Interviewer: The target is TagH, the bacterial teichoic acids export ATP-binding protein: MSEPPVQVTNVSLAYRLARNRAGTFKEFAIQMLRRQVTYEKLWAVQNASFEVHRGEVFALIGPNGAGKTTLMKVVARVLPPTDGRVIVRGSLAPMISLGAGFNPELTGYENIVLYGTLLGRDPQDMRESAARISEWGGLNGFMDVPVRSYSSGMLARLGFSIASDIDPDVLVVDEVLAVGDEEFQHKSFDRMQAMMSAGTAVLLVTHQLDKVLDMADRVLWLDKGRVKMIGEPEEVVGLYRESVR

The starting design is this minibinder: MEDKKLIEKKINKYGNALEIYKNEDGEFTAWIILKEKDGSIDEKSKTDKDRVKAIKKAAKAFKKYEDGELEELLE

Designer: All the structures and outcomes here come from computation, and none has been measured in an experiment.

Interviewer: Does E43K make this binder stickier to the target?

Designer: No, it is predicted to be less sticky. E43, on the binder's fourth strand, rests against the target's R77 and V86 and pairs backbones with V86. The variant cannot be placed on the target with confidence, so its contacts are unknown. Plausibly, a long, positive lysine is repelled by R77.

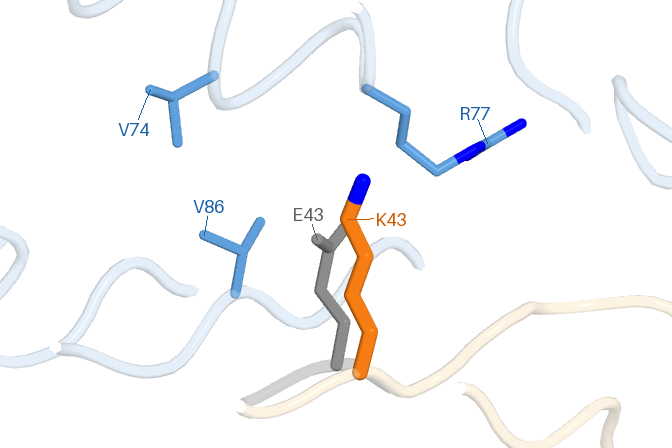
Binder edit E43K, laid onto the earlier pose near target V74, R77 and V86, with the old side chain gray, the new one orange and target residues blue. Here and below, any dashes link polar atoms that lie close in one sampled model; the text counts only contacts that most of the models share.

Interviewer: What is the verdict on D25H?

Designer: Detrimental, by prediction. D25 sits in a binder loop, lying against the target's R16 and forming a salt bridge with it. Histidine is bulkier and mostly uncharged, so it probably cannot replace that attraction, though the model gives no reliable arrangement to check.

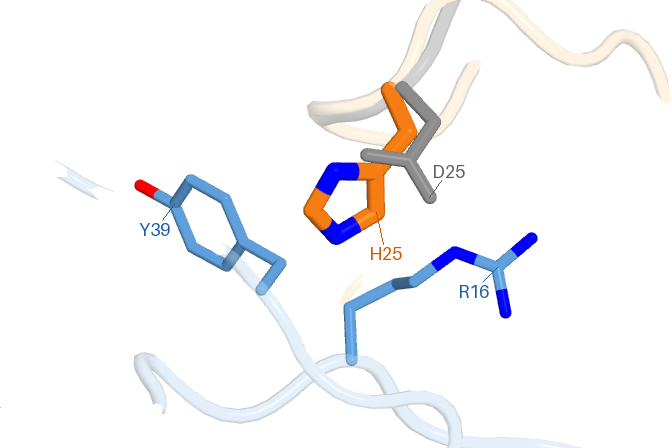
Binder edit D25H, laid onto the earlier pose near target R16 and Y39.

Interviewer: Would swapping the running best for the S40P/D42E variant improve our hit?

Designer: No, a predicted setback. On the binder's fourth strand, S40 touches the target's R89 and hydrogen-bonds to its G90 backbone, while D42 bridges to target R85 and leans on I87. The variant's placement is uncertain. Proline removes a hydroxyl and suits strands poorly, and glutamate holds the charge farther out, so either edit could be responsible.

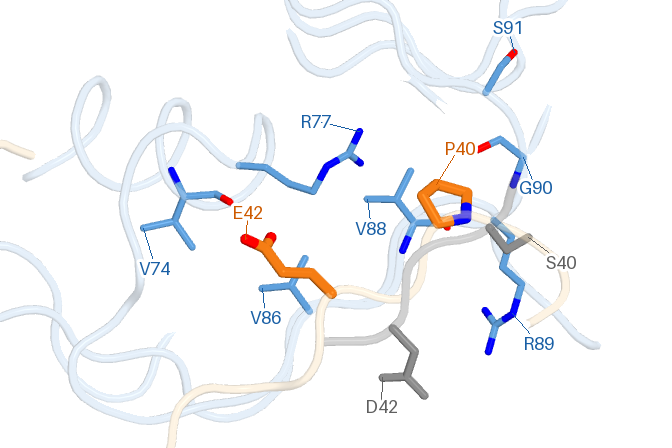
Binder edits S40P/D42E, laid onto the earlier pose near target residues including V88, R89 and G90.

Interviewer: Is M1F a favourable change for binding?

Designer: Neutral in the prediction, so the running best stays. The binder's first residue only grazes the target's Y15 and L17, and phenylalanine finds no lasting contact. A chain end this loosely engaged seems to have little use for a ring.

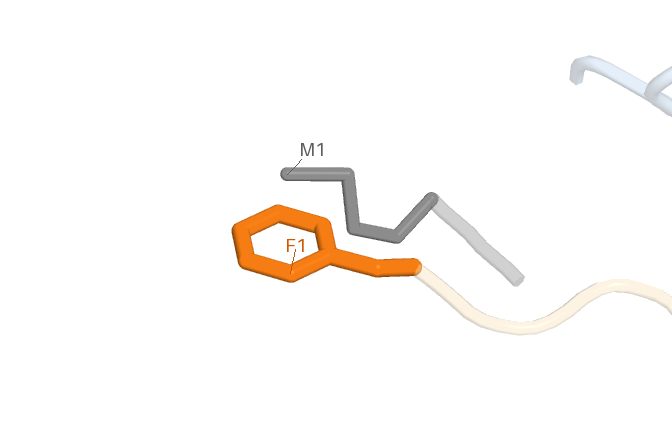
Binder edit M1F, with no target residue close enough to be drawn.

Interviewer: In the model, does F62W tighten or loosen the complex?

Designer: Neither; the modelled complex is about as tight as before, and the edit is not kept. F62, in a binder loop, just brushes the target's R85, and tryptophan does the same. The larger ring apparently reaches nothing more.

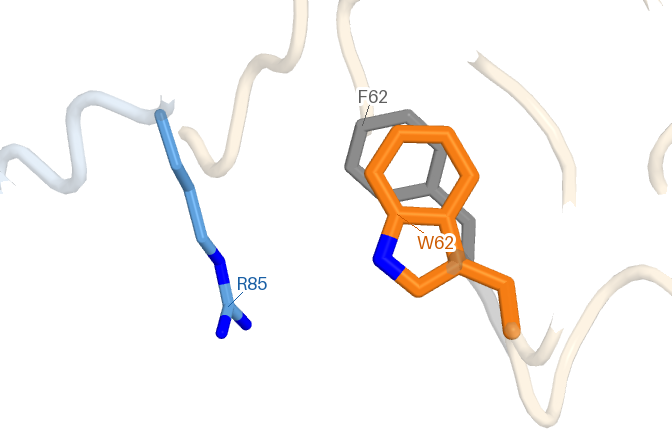
Binder edit F62W beside target R85.

Interviewer: Does E27Q make the binder stickier?

Designer: No, less sticky, the model predicts. E27, on the binder's third strand, forms a salt bridge with the target's R16. Glutamine has nearly the same shape without the charge, and the variant has no dependable placement. That suggests the charge matters here.

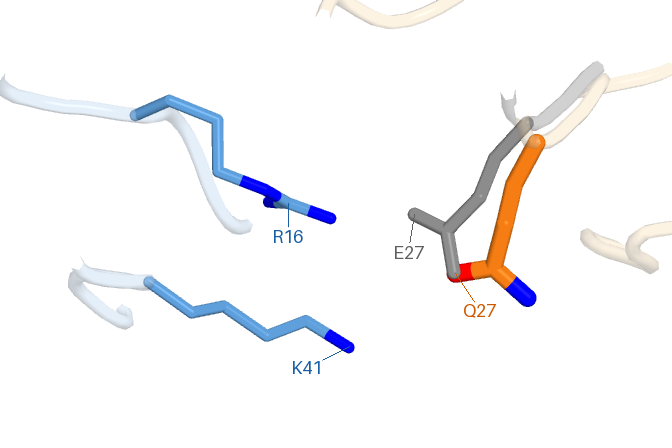
Binder edit E27Q near target R16 and K41.

Interviewer: Your verdict on D42W?

Designer: Predicted to be detrimental. Tryptophan cannot make the salt bridge that binder D42 has with the target's R85, and it brings a large ring to the spot beside target I87. Lost charge or crowding could explain this, but the modelled complex is too uncertain to tell.

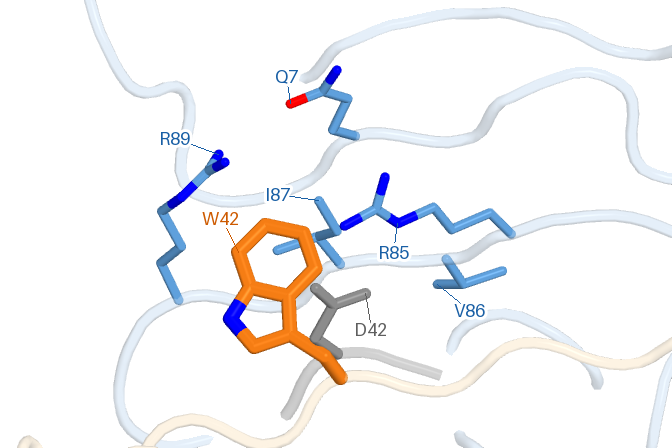
Binder edit D42W, laid onto the earlier pose near target R85, V86 and I87.

Interviewer: Would the D3V variant improve on the running best?

Designer: No, the prediction is a setback. D3, in the binder's opening loop, nestles against the target's Y15 and R16 and hydrogen-bonds to the R16 backbone. Valine has no polar side-chain atoms for that bond, which may be why the model cannot settle on how the variant sits.

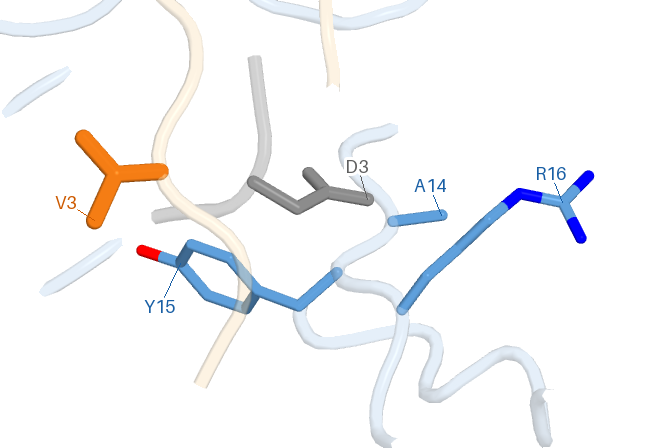
Binder edit D3V near target A14, Y15 and R16.

Interviewer: Could you say whether E27D is favourable for binding?

Designer: It is predicted to be neither favourable nor harmful, and is not carried forward. The shorter acid keeps the salt bridge to the target's R16 and adds one to target K41. Elsewhere, binder D25 gains contact with target Y39, but binder W31 leaves target R77. Binder K4 trades its hydrogen bonds to target A14 and T82 for contact with P80, and comes close to the like charge of R16. Gains and losses seem to cancel.

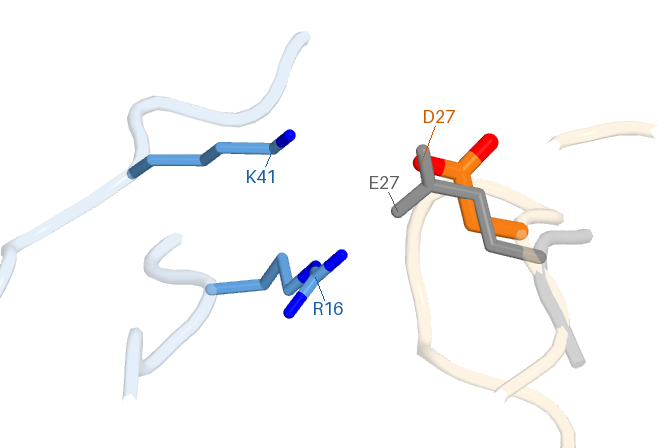
Binder edit E27D near target R16 and K41.

Interviewer: Does E24Q/K46E tighten or loosen the modelled complex?

Designer: It loosens the modelled complex, and leaves the binder's position in doubt. Binder loop residue E24 rests on the target's Y39, while K46, on the fourth strand, skims target T82 and D83. A glutamate near D83 could be repelled, but the effects of the two edits cannot be separated.

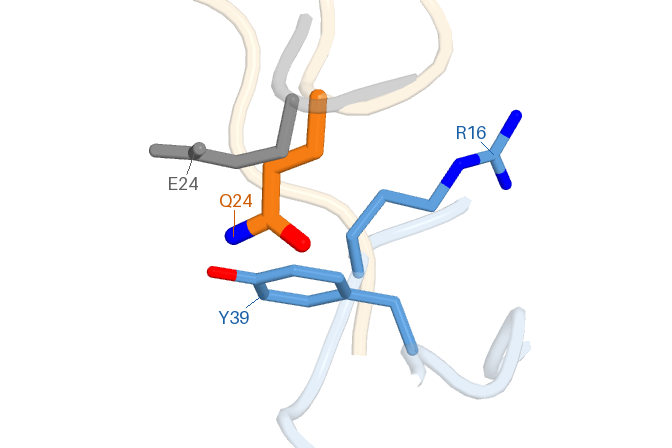
Binder edit E24Q, laid onto the earlier pose near target R16 and Y39.

Interviewer: Does A61P make the binder stickier?

Designer: Yes, it is predicted to be far stickier, and becomes the running best. Neither alanine nor proline holds a steady target contact from this binder loop. Neighbouring F62 now settles against the target's R85, while binder K4 loses its hydrogen bond to the target's A14 backbone. Those shifts hardly explain so large a gain. Proline restricts the backbone, so it may steady the loop in a useful shape.

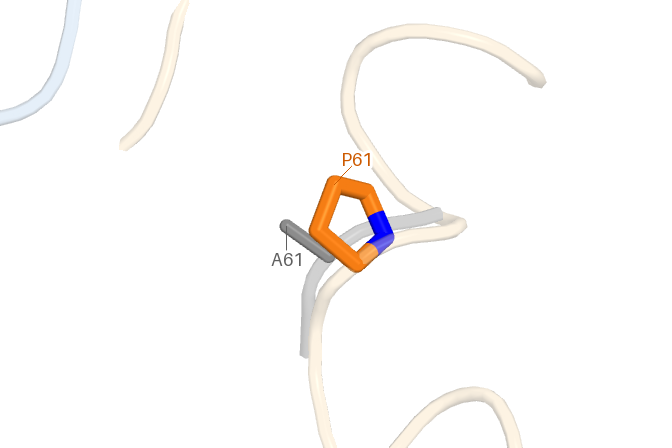
Binder edit A61P, with no target residue near enough to show.

Interviewer: And the verdict on K57E?

Designer: Beneficial in the model, so it joins A61P in the running best. Position 57, on the binder's helix, has no persistent target contact before or after. Binder K44 gains contact with the target's G84, and F62 loses its hold on target R85. The contacts give no clear explanation, although a more negative binder might suit this arginine-rich surface.

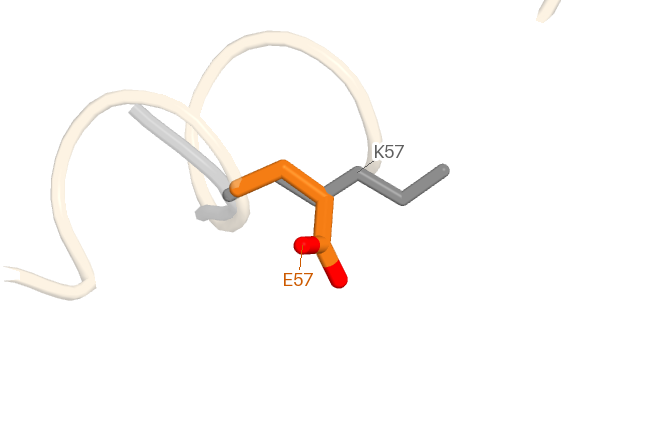
Binder edit K57E, with no target residue close enough to appear.

Interviewer: Would swapping in the T47Q variant improve our hit?

Designer: No, a large predicted setback. T47, on the binder's fourth strand, lies against the target's T82 and hydrogen-bonds to its backbone through both main chain and side chain. Its main chain also bonds to target D83. Glutamine keeps the packing and backbone pairing with T82 and reaches target K41, but loses the other bonds. Threonine's short reach to a hydroxyl seems to fit this spot closely.

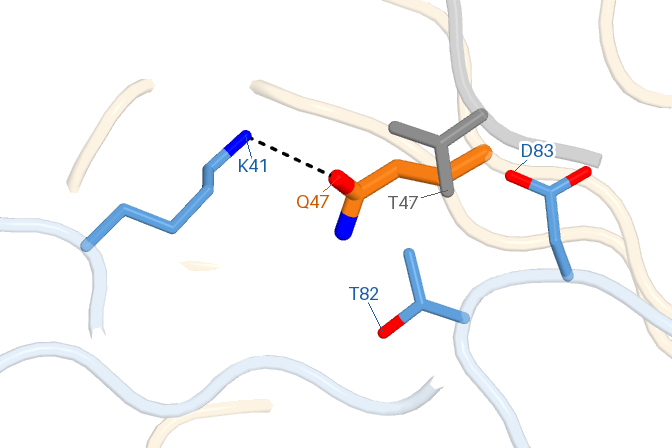
Binder edit T47Q near target K41, T82 and D83.

Interviewer: On the current running best, is E27Q favourable?

Designer: No, it is predicted to be unfavourable here too. In this design the binder's E27 forms its salt bridge with the target's K41. Glutamine makes a hydrogen bond to target R16 instead. Since aspartate was tolerated earlier, the likely requirement is a negative charge near these basic residues.

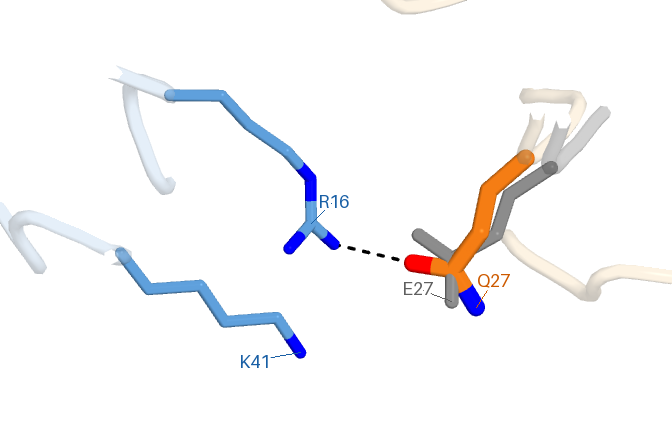
Binder edit E27Q beside target R16 and K41.

Interviewer: In the model, does D42M tighten or loosen the complex?

Designer: It loosens the modelled complex greatly, and no trustworthy placement emerges. Methionine might suit the target's I87, but cannot replace the aspartate's salt bridge to target R85. A flexible hydrophobic chain fares poorly, as the rigid ring did, which points to a need for the acid.

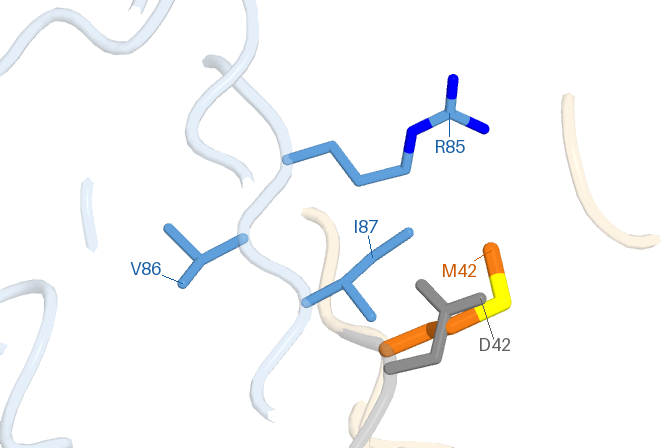
Binder edit D42M near target R85, V86 and I87.

Interviewer: Does T47N make the binder stickier?

Designer: No, far less sticky by prediction. Asparagine still touches the target's T82 and pairs backbones with it, but loses the side-chain bond to that backbone and the bond to target D83. A new salt bridge from binder K46 to D83 does not make up for it. Both amides give up the same bonds, so threonine's hydroxyl and branched shape probably matter.

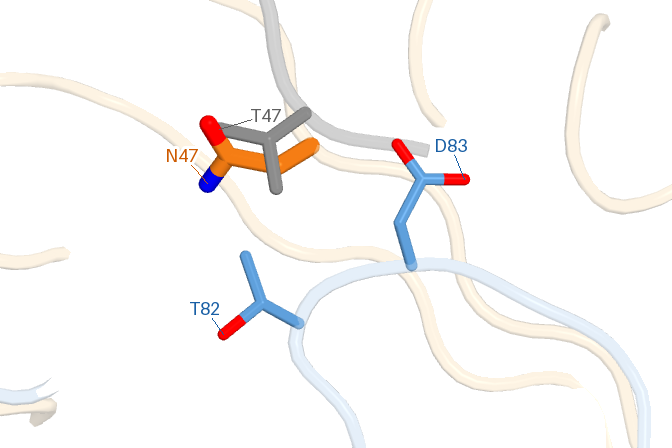
Binder edit T47N near target T82 and D83.

Interviewer: What is the verdict on I41T/E43S?

Designer: Predicted to be beneficial, and both edits enter the running best. These fourth-strand positions keep their backbone pairing with the target's V88 and V86. Binder T41 rests on target R77 as isoleucine did, and adds a hydrogen bond to it. Binder S43 gives up glutamate's packing against R77 and V86 but gains a hydrogen bond to the V86 backbone. Binder W31 also reaches target L79, while M1 leaves target Y15.

Small hydroxyl side chains appear to suit this polar strand edge, though neither edit can be credited alone. Position 43 evidently can do without an acid, so the earlier lysine's trouble was more likely its own charge or length.

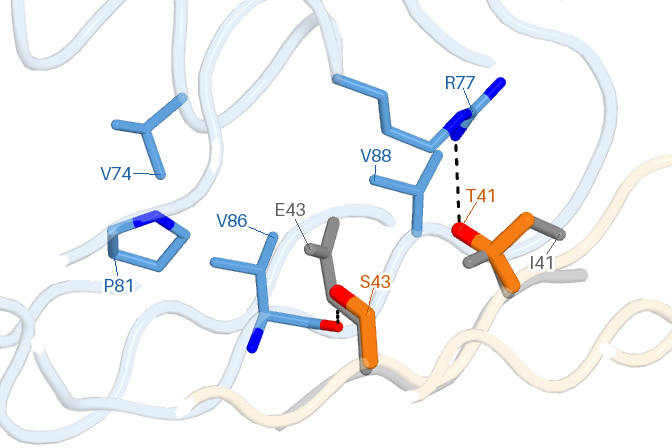
Binder edits I41T/E43S near target R77, V86 and V88.

Interviewer: Would trading the running best for the K44F/S45Q variant improve our hit?

Designer: No, the model predicts a large setback. On the fourth strand, binder K44 lies along the target's G84 and R85, whereas phenylalanine keeps no stable contact. Binder S45 touches target P81 and D83, bonds to the P81 backbone and pairs backbones with G84. Glutamine retains the P81 contact but reaches the G84 backbone through its side chain instead.

Binder T47 also loses its backbone pairing with target T82, S43 its side-chain bond to target V86, and W31 its contact with P81. The bulkier pair seems to pry the strand away, though the share of each edit is unknown.

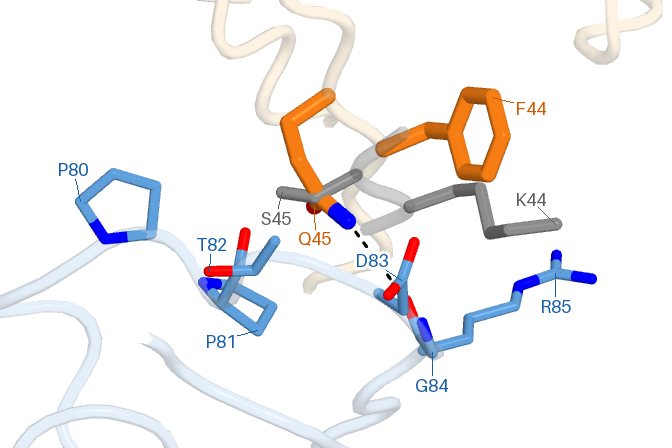
Binder edits K44F/S45Q near target P81, D83, G84 and R85.

Interviewer: Which design comes out best overall?

Designer: The one carrying I41T/E43S/K57E/A61P, predicted to bind far better than the start, with a confidently modelled interface: MEDKKLIEKKINKYGNALEIYKNEDGEFTAWIILKEKDGSTDSKSKTDKDRVKAIKEAAKPFKKYEDGELEELLE

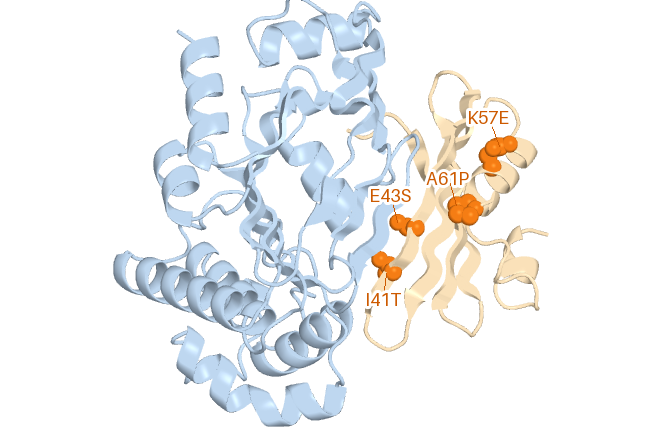
The whole final complex, with the target pale blue, the binder pale orange and side chains that differ from the start as orange spheres.

Interviewer: What does this target want from a binder?

Designer: The predictions favour a strand, binder residues 40 to 47, running along the target from G90 to P81, with backbone pairing at binder positions 41, 43, 45 and 47. Small hydroxyl side chains suit those positions, as in T41, S43, S45 and T47, and S40 adds a bond at the strand's start.

They also favour acids facing the target's basic residues: binder D42 at R85, D25 at R16, and either acid at position 27 near R16 and K41. Binder D3 lies against target Y15 and R16, while binder Y21 and W31 provide aromatic cover around target P80, though neither was varied. Proline at binder position 61, which touches target R85 in the final model, and glutamate at 57 both help, perhaps indirectly.

The predictions argue against replacing those acids or D3 with uncharged residues, putting lysine at 43 or amides at 47, and enlarging 44 and 45 together. Bigger side chains at the fringe, positions 1 and 62, bring no predicted gain.